Biochemist: The target is the DUF4296 domain-containing protein from Avrilella dinanensis: MKKFYFLYFPVILALAGCKNEESGNDEQHLQKQESVVQFKVHDSTIYKITQLPVPELRDSVNYVFLKNYKAFTGDYLRAMQKNDSQKIKALRAESEEWAEKNKVFVNKLNSEDLRKVDIFMQQLSEALSEVKQL

The starting minibinder is: SRELRRVIRRMARWIRRILKSLRPAGPEEVEAFLDSVDRKIDRGEVSEDTLYELFQLLIFFLFPSPEELRQ

Here is the predicted structure of the unmutated complex.
């Protein structure tokens, strides 16, 4: 599990640049046949995420990042709600491409943009905290 | 900047709380990464890249893998 997550999480690799998280330990074990984890995702939570205001930032590339992040989060929540493992697999593959494509916030964030990002994250986190593991 | 440091610290704390709720036996790699972010905060070494990395960490570890759904 631990190294398997690092193989699928290119952001950690980019962060740690020189960590070299790929060991000779590949696909760990034979797949288990049972469900491991289920989540309770209410329709109201998904609605909150899709209606989150995306702040206008000075650099439109940063705005587009947040807009896409919100949309991606909503898509994941819908897939979790429906227990759609095919869609979750597709979304994880997409997130790896997305992480490579959007490796940094573009340009420095001034105080006003930082406040807006902070508020966006607070609102996002409040909605996500409604998701429960069963 | 000081403001950036405060925002990153708040986000890291928020991520810890969400992951603890969703994954009570959370992976050691995520905790080690967040500890590394705490050290960067203390040394004043955070940047907008650190924010980006926290956004990505949340997506990657909030949502289950196909393997986790099968267990």

Structural biologist: Every structure and binding effect we discuss is predicted, and none is measured.

Biochemist: Does the F63V mutant outperform the starting binder?

Structural biologist: No, it is predicted to bind far worse. In the binder's tail loop, F63 rests against target T73 and Y76, and its backbone hydrogen-bonds to target R92. Valine only touches R92, the binder shifts, and other tail contacts disappear. The large ring probably anchors this loop. The starting design remains our template.

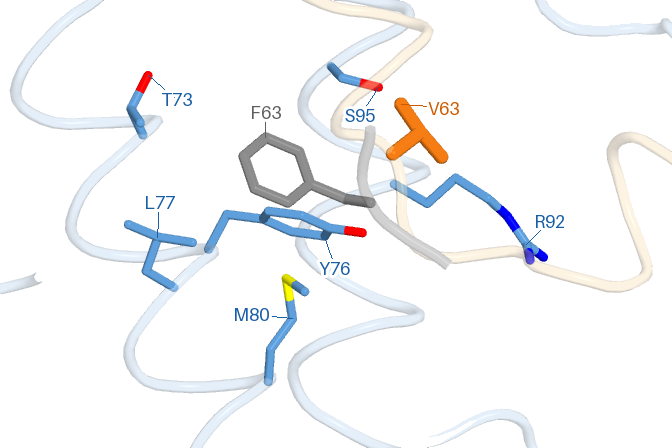
F63V near target T73, Y76 and R92, with the old side chain gray, the new one orange and target residues blue. The close-ups each come from a single predicted structure, whose polar contacts are dashed; the description keeps to bonds found in a majority of the models.

Biochemist: Does W14R+L22S strengthen the binder's hold?

Structural biologist: Yes, predicted binding strengthens. In helix 1, W14 lies against target M121 and S125, whereas arginine pairs its positive charge with target D118 and lies along Q122 and S125. Loop residue L22 trades nonpolar contacts with target F39 and V131 for hydrogen bonds to the backbone of V131 and Q133. Either swap could be responsible, and both enter the template.

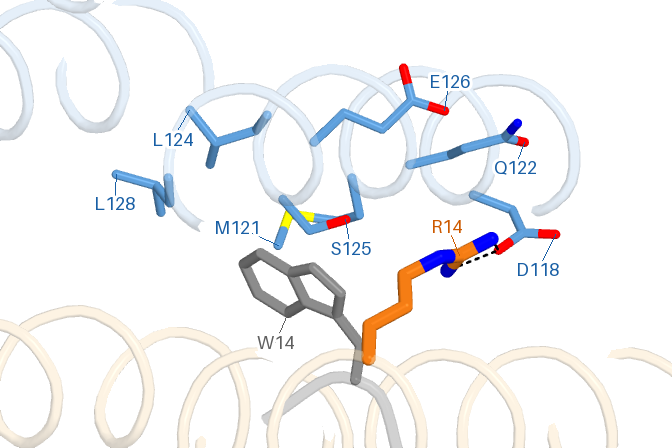
W14R beside target D118, M121, Q122 and S125.

Biochemist: Would L4N+L69M be a step backward?

Structural biologist: Yes, modelled binding worsens sharply. In helix 1, N4 keeps leucine's contact with target L114 and adds a hydrogen bond to S111. In the tail, L69 sits against target N83, S85 and I88, but methionine finds no lasting partner. That loss may matter, as may putting a polar group beside L114.

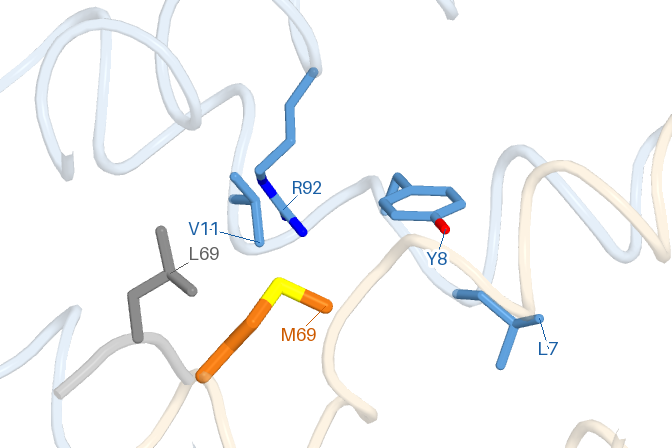
L69M near target L7, Y8, V11 and R92, with the old binder overlaid on the new pose.

Biochemist: Before I put R14H+Y52Q on the order sheet, does it hurt binding?

Structural biologist: Yes, binding is expected to suffer badly. H14 hydrogen-bonds to target Y69 and S125 but lacks arginine's salt bridge to D118. In helix 3, Y52 touches target F65 and V106 and hydrogen-bonds to the A99 backbone, and glutamine keeps none of this. The binder shifts, and the new bonds apparently cannot cover the losses.

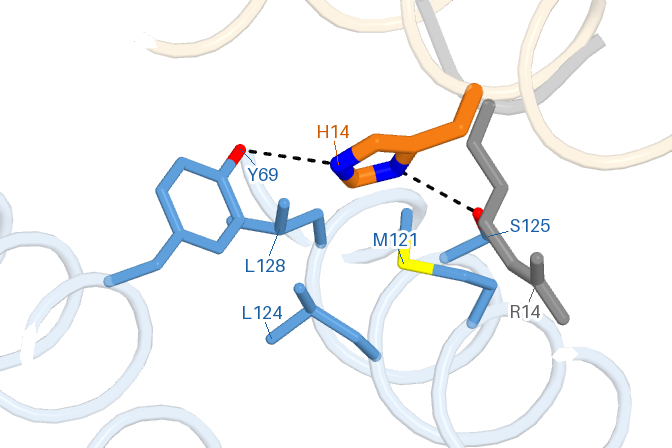
R14H near target Y69, M121, L124 and S125, with the old binder overlaid on the new pose.

Biochemist: In which direction does binding move with L62Y?

Structural biologist: Steeply downward, in the prediction. L62 in helix 3 nestles against target L128. The bulkier tyrosine may not fit there, but the mutant cannot be placed reliably on the target, so that is a guess.

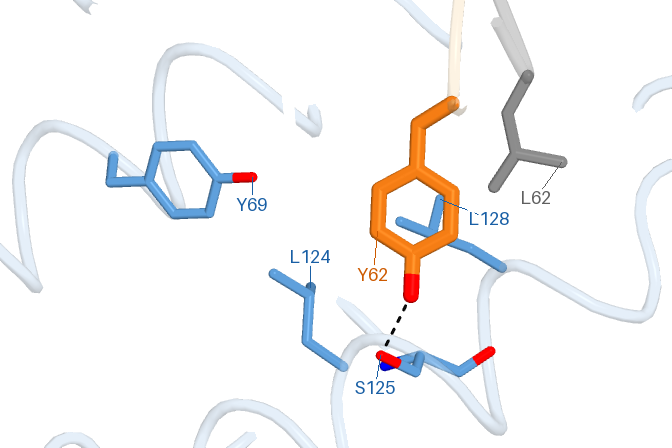
L62Y beside target Y69, L124, S125 and L128.

Biochemist: What do you predict E48P+P64L does to target engagement?

Structural biologist: Probably weaker engagement. Position 48 in helix 3 touches target V106 with either residue. Tail residue P64 contacts target F39, and its backbone hydrogen-bonds to Y76 and R92, whereas leucine merely leans on R92 in a shifted pose. Proline's rigidity may shape the tail, though this pair cannot isolate that.

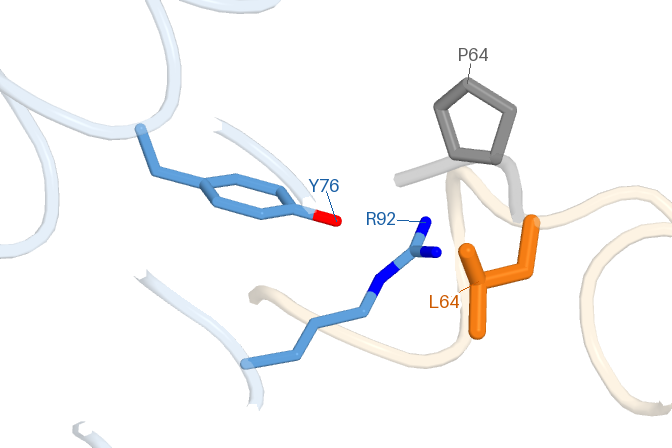
P64L near target Y76 and R92, with the old binder overlaid on the new pose.

Biochemist: Is it fair to say L62S+E68W outperforms the template?

Structural biologist: No, it is predicted to underperform by a wide margin. In the template, L62 meets target L128, and tail residue E68 pairs backbone to backbone with target V37. Serine removes nonpolar surface and tryptophan adds bulk, but the mutant's placement is too uncertain to say what either touches.

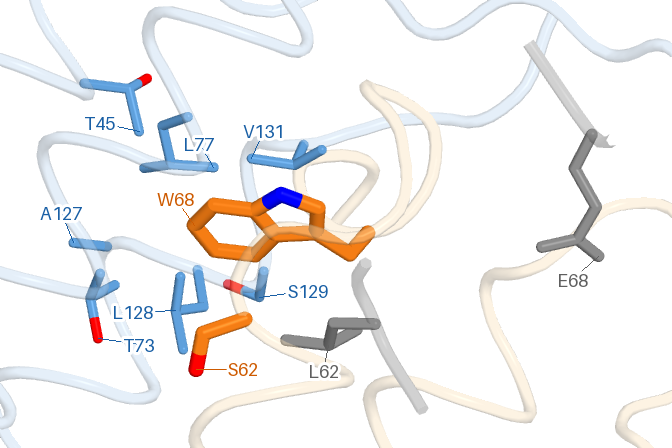
L62S+E68W overlaid on the earlier pose, near target T73, L77, L128 and V131.

Biochemist: Does E3F+E67D tighten the hold?

Structural biologist: No, computed binding gets much weaker. E3 in helix 1 hydrogen-bonds to target S111, which a phenylalanine side chain cannot do, while E67 in the tail only grazes target V36. No dependable arrangement emerges for the mutant, so the cause stays open.

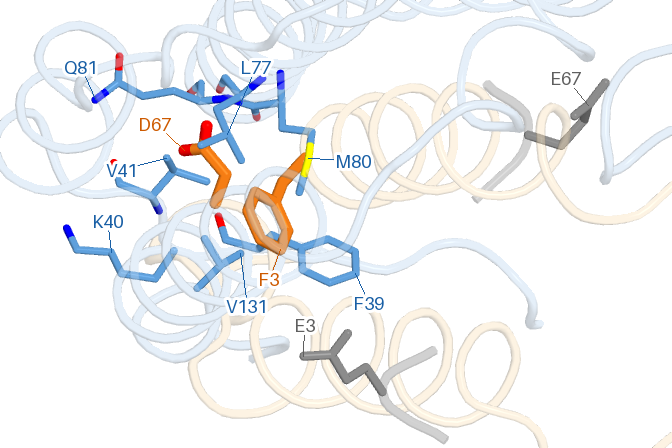
E3F+E67D overlaid on the earlier pose, near target F39, K40, M80 and V131.

Biochemist: Would Y52W+L58Q set the binder back?

Structural biologist: Yes, predicted binding worsens. W52 spreads over target F65, A99, K103 and V106 but loses tyrosine's hydrogen bond to the A99 backbone. Also in helix 3, Q58 keeps leucine's contact with target L128 and adds a hydrogen bond to S125, while binder L62 loses touch with L128. Either loss might outweigh the gains.

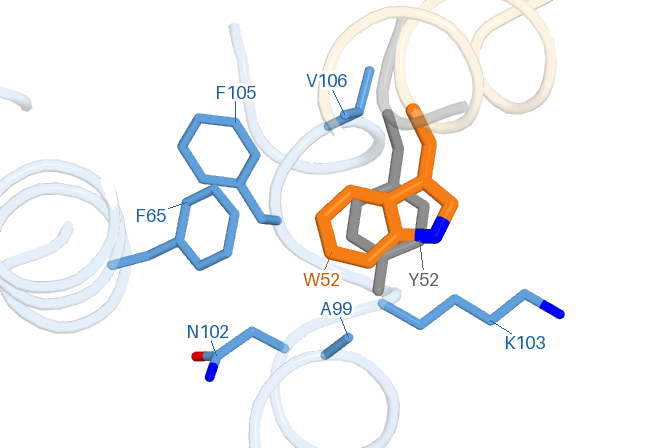
Y52W beside target F65, A99, K103 and V106.

Biochemist: Before I order E48N+I59Q, does it hurt binding?

Structural biologist: No, it is predicted to help. I59 in helix 3 sits among target Y69, F72 and W98. Glutamine still touches W98 and hydrogen-bonds to Y69, N102 and the S95 backbone, so its amide seems to suit the polar groups around this aromatic patch. N48 only brushes target V106, which glutamate rests against, and N107. The pose shifts, bringing binder F55 against target N102 and V106. Both swaps join the template, with the credit undivided.

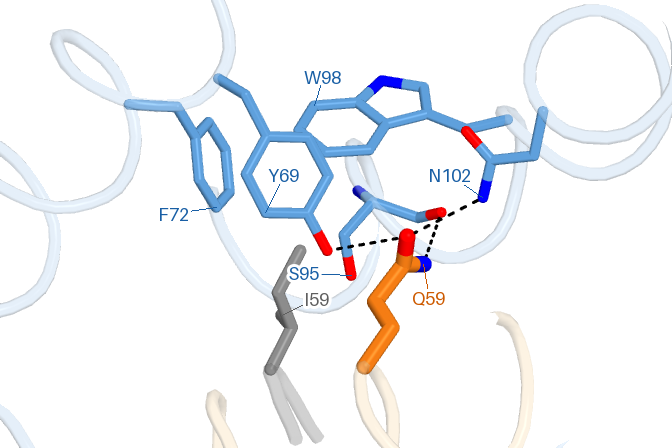
I59Q among target Y69, F72, S95, W98 and N102.

Biochemist: Which way does binding go with P24R+P64L?

Structural biologist: Sharply downward, as modelled. Loop residue P24 has no stable target contact, and arginine just grazes target L15. L64 keeps the backbone hydrogen bond to target Y76 but loses F39. The binder moves, and its Q59 loses the bond to target Y69 and the contact with W98, so the damage seems to spread beyond the swapped sites.

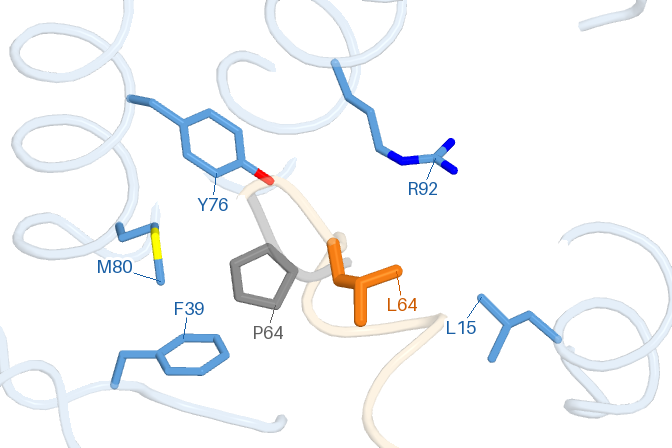
P64L near target L15, F39, Y76 and R92.

Biochemist: What consequence do you expect from Q59V+S65W?

Structural biologist: Probably weaker engagement. Valine touches target Y69, F72 and T73 but cannot make glutamine's hydrogen bonds. In the tail, S65 contacts target R92, whereas tryptophan reaches V36, N83, S85 and I88. The pose shifts, and binder F55 and Q56 lose their contacts with target N102. The added nonpolar contact apparently does not repay those losses.

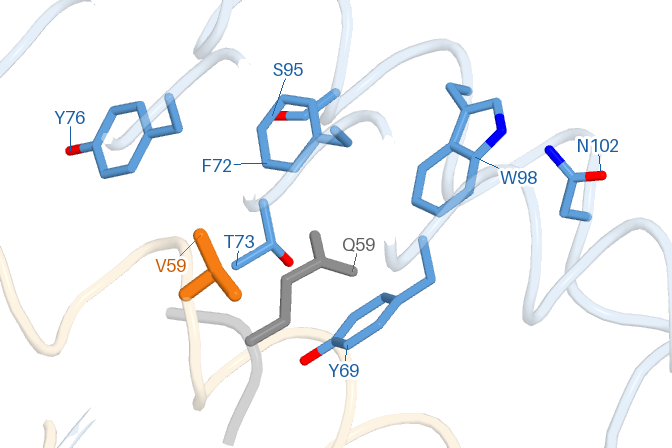
Q59V among target Y69, F72, T73, W98 and N102.

Biochemist: Does F33Y+P64L outperform the template?

Structural biologist: No, its predicted binding falls far short. F33 in helix 2 touches target F4, while tyrosine has no consistent partner. L64 exchanges proline's contacts with target F39 and Y76 for a backbone hydrogen bond to K132. In the shifted pose, binder Q56 and Q59 both lose their bonds to target N102, which may contribute.

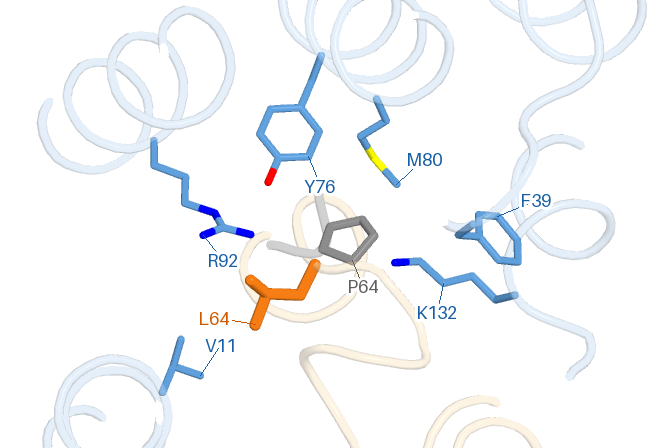
P64L near target F39, Y76, R92 and K132.

Biochemist: Does P64L alone strengthen the hold?

Structural biologist: No, modelled binding gets far weaker, so this swap is damaging by itself. Proline sits against target F39 with its backbone bonded to Y76, while the leucine mutant has no trustworthy placement. I infer that proline's constrained backbone holds the tail in a useful shape, which fits every mutant carrying P64L.

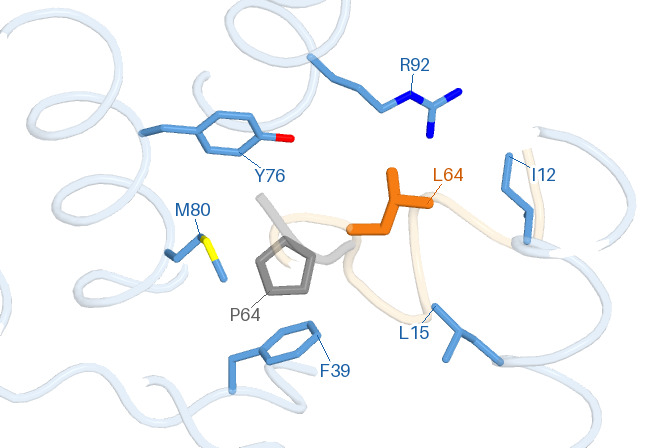
P64L near target F39, Y76, M80 and R92.

Biochemist: Would L57R be a step backward?

Structural biologist: Yes, a large one in predicted binding. Neither residue at this helix 3 position keeps contact with the target. Yet the pose shifts, binder F55 leaves target N102 and V106, and binder Q59 loses its bond to target S95. Leucine may support the binder's own fold, though the contacts do not establish that.

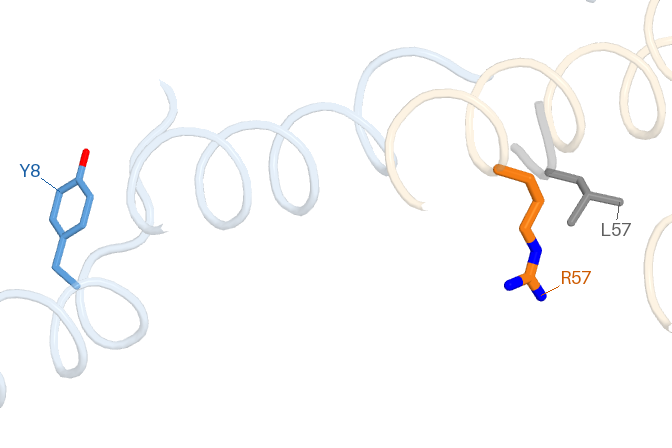
L57R with target Y8.

Biochemist: Before P24R alone goes on the order sheet, does it hurt binding?

Structural biologist: No, it actually improves predicted binding and enters the template. Neither proline nor arginine holds a contact with the target, and binder P64 even loses touch with target F39, so the contacts do not explain the gain. The result does point to P64L as the liability in the earlier P24R+P64L mutant.

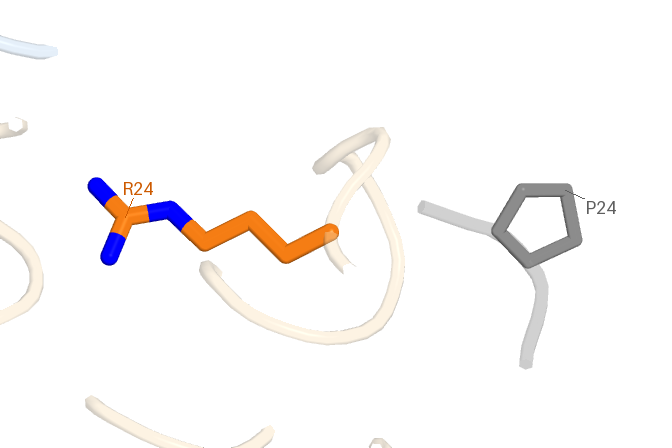
P24R with the old binder overlaid on the new pose and no target residue close enough to draw.

Biochemist: In which direction does E29N move binding?

Structural biologist: Far downward, by prediction. Position 29 in helix 2 has no persistent target contact before or after. Still, the binder shifts, its R14 leaves target S125, and its Q59 loses the bond to target Y69 and the contact with W98. The effect looks indirect, and its cause is unclear.

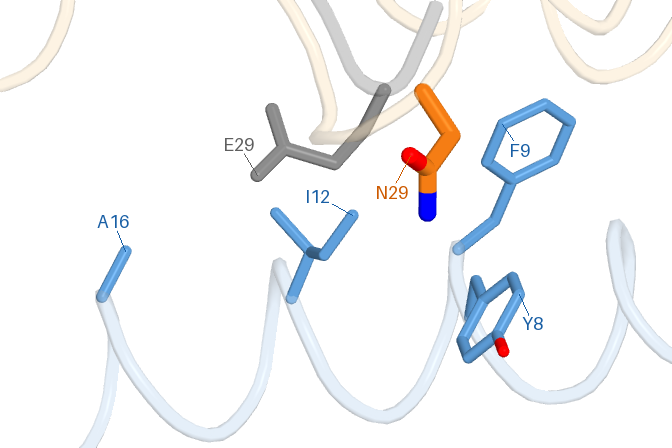
E29N with target Y8, F9, I12 and A16.

Biochemist: Which design comes out best overall?

Structural biologist: The template carrying W14R+L22S+P24R+E48N+I59Q, which has a confidently modelled interface and is predicted to bind far better than the start: SRELRRVIRRMARRIRRILKSSRRAGPEEVEAFLDSVDRKIDRGEVSNDTLYELFQLLQFFLFPSPEELRQ

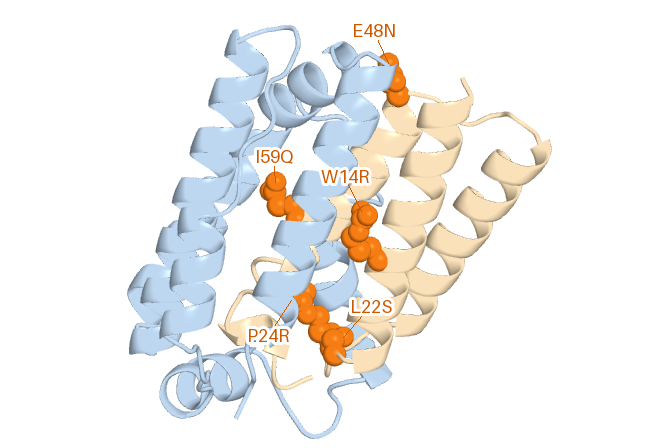
The whole final complex, with the target pale blue, the binder pale orange and side chains that differ from the start as orange spheres.

Biochemist: What does this target want from a binder?

Structural biologist: The predictions favor nonpolar anchors combined with well-placed polar side chains. On helix 1, L4 and V7 cover target L114, while R10 and R14 form salt bridges with target D118. On helix 3, Y52 offers both a ring and a hydrogen bond to the target's A99 backbone, and aromatic F55 sits among target F65, Y69, F105 and M121. The amides of Q56 and Q59 bond to target N102, with Q59 also reaching target Y69 and S95, and L62 supplies a medium-sized nonpolar partner for target L128. The tail does best with a large ring at 63, against target T73 and Y76, followed by proline at 64.

Away from the interface, the predictions favor arginine at binder position 24 and keeping E29 and L57. They argue against valine at 63, tyrosine at 62 and leucine at 64. They also disfavor giving up the salt bridge at 14 or the hydrogen bonds at 52 and 59, although that evidence comes only from paired swaps.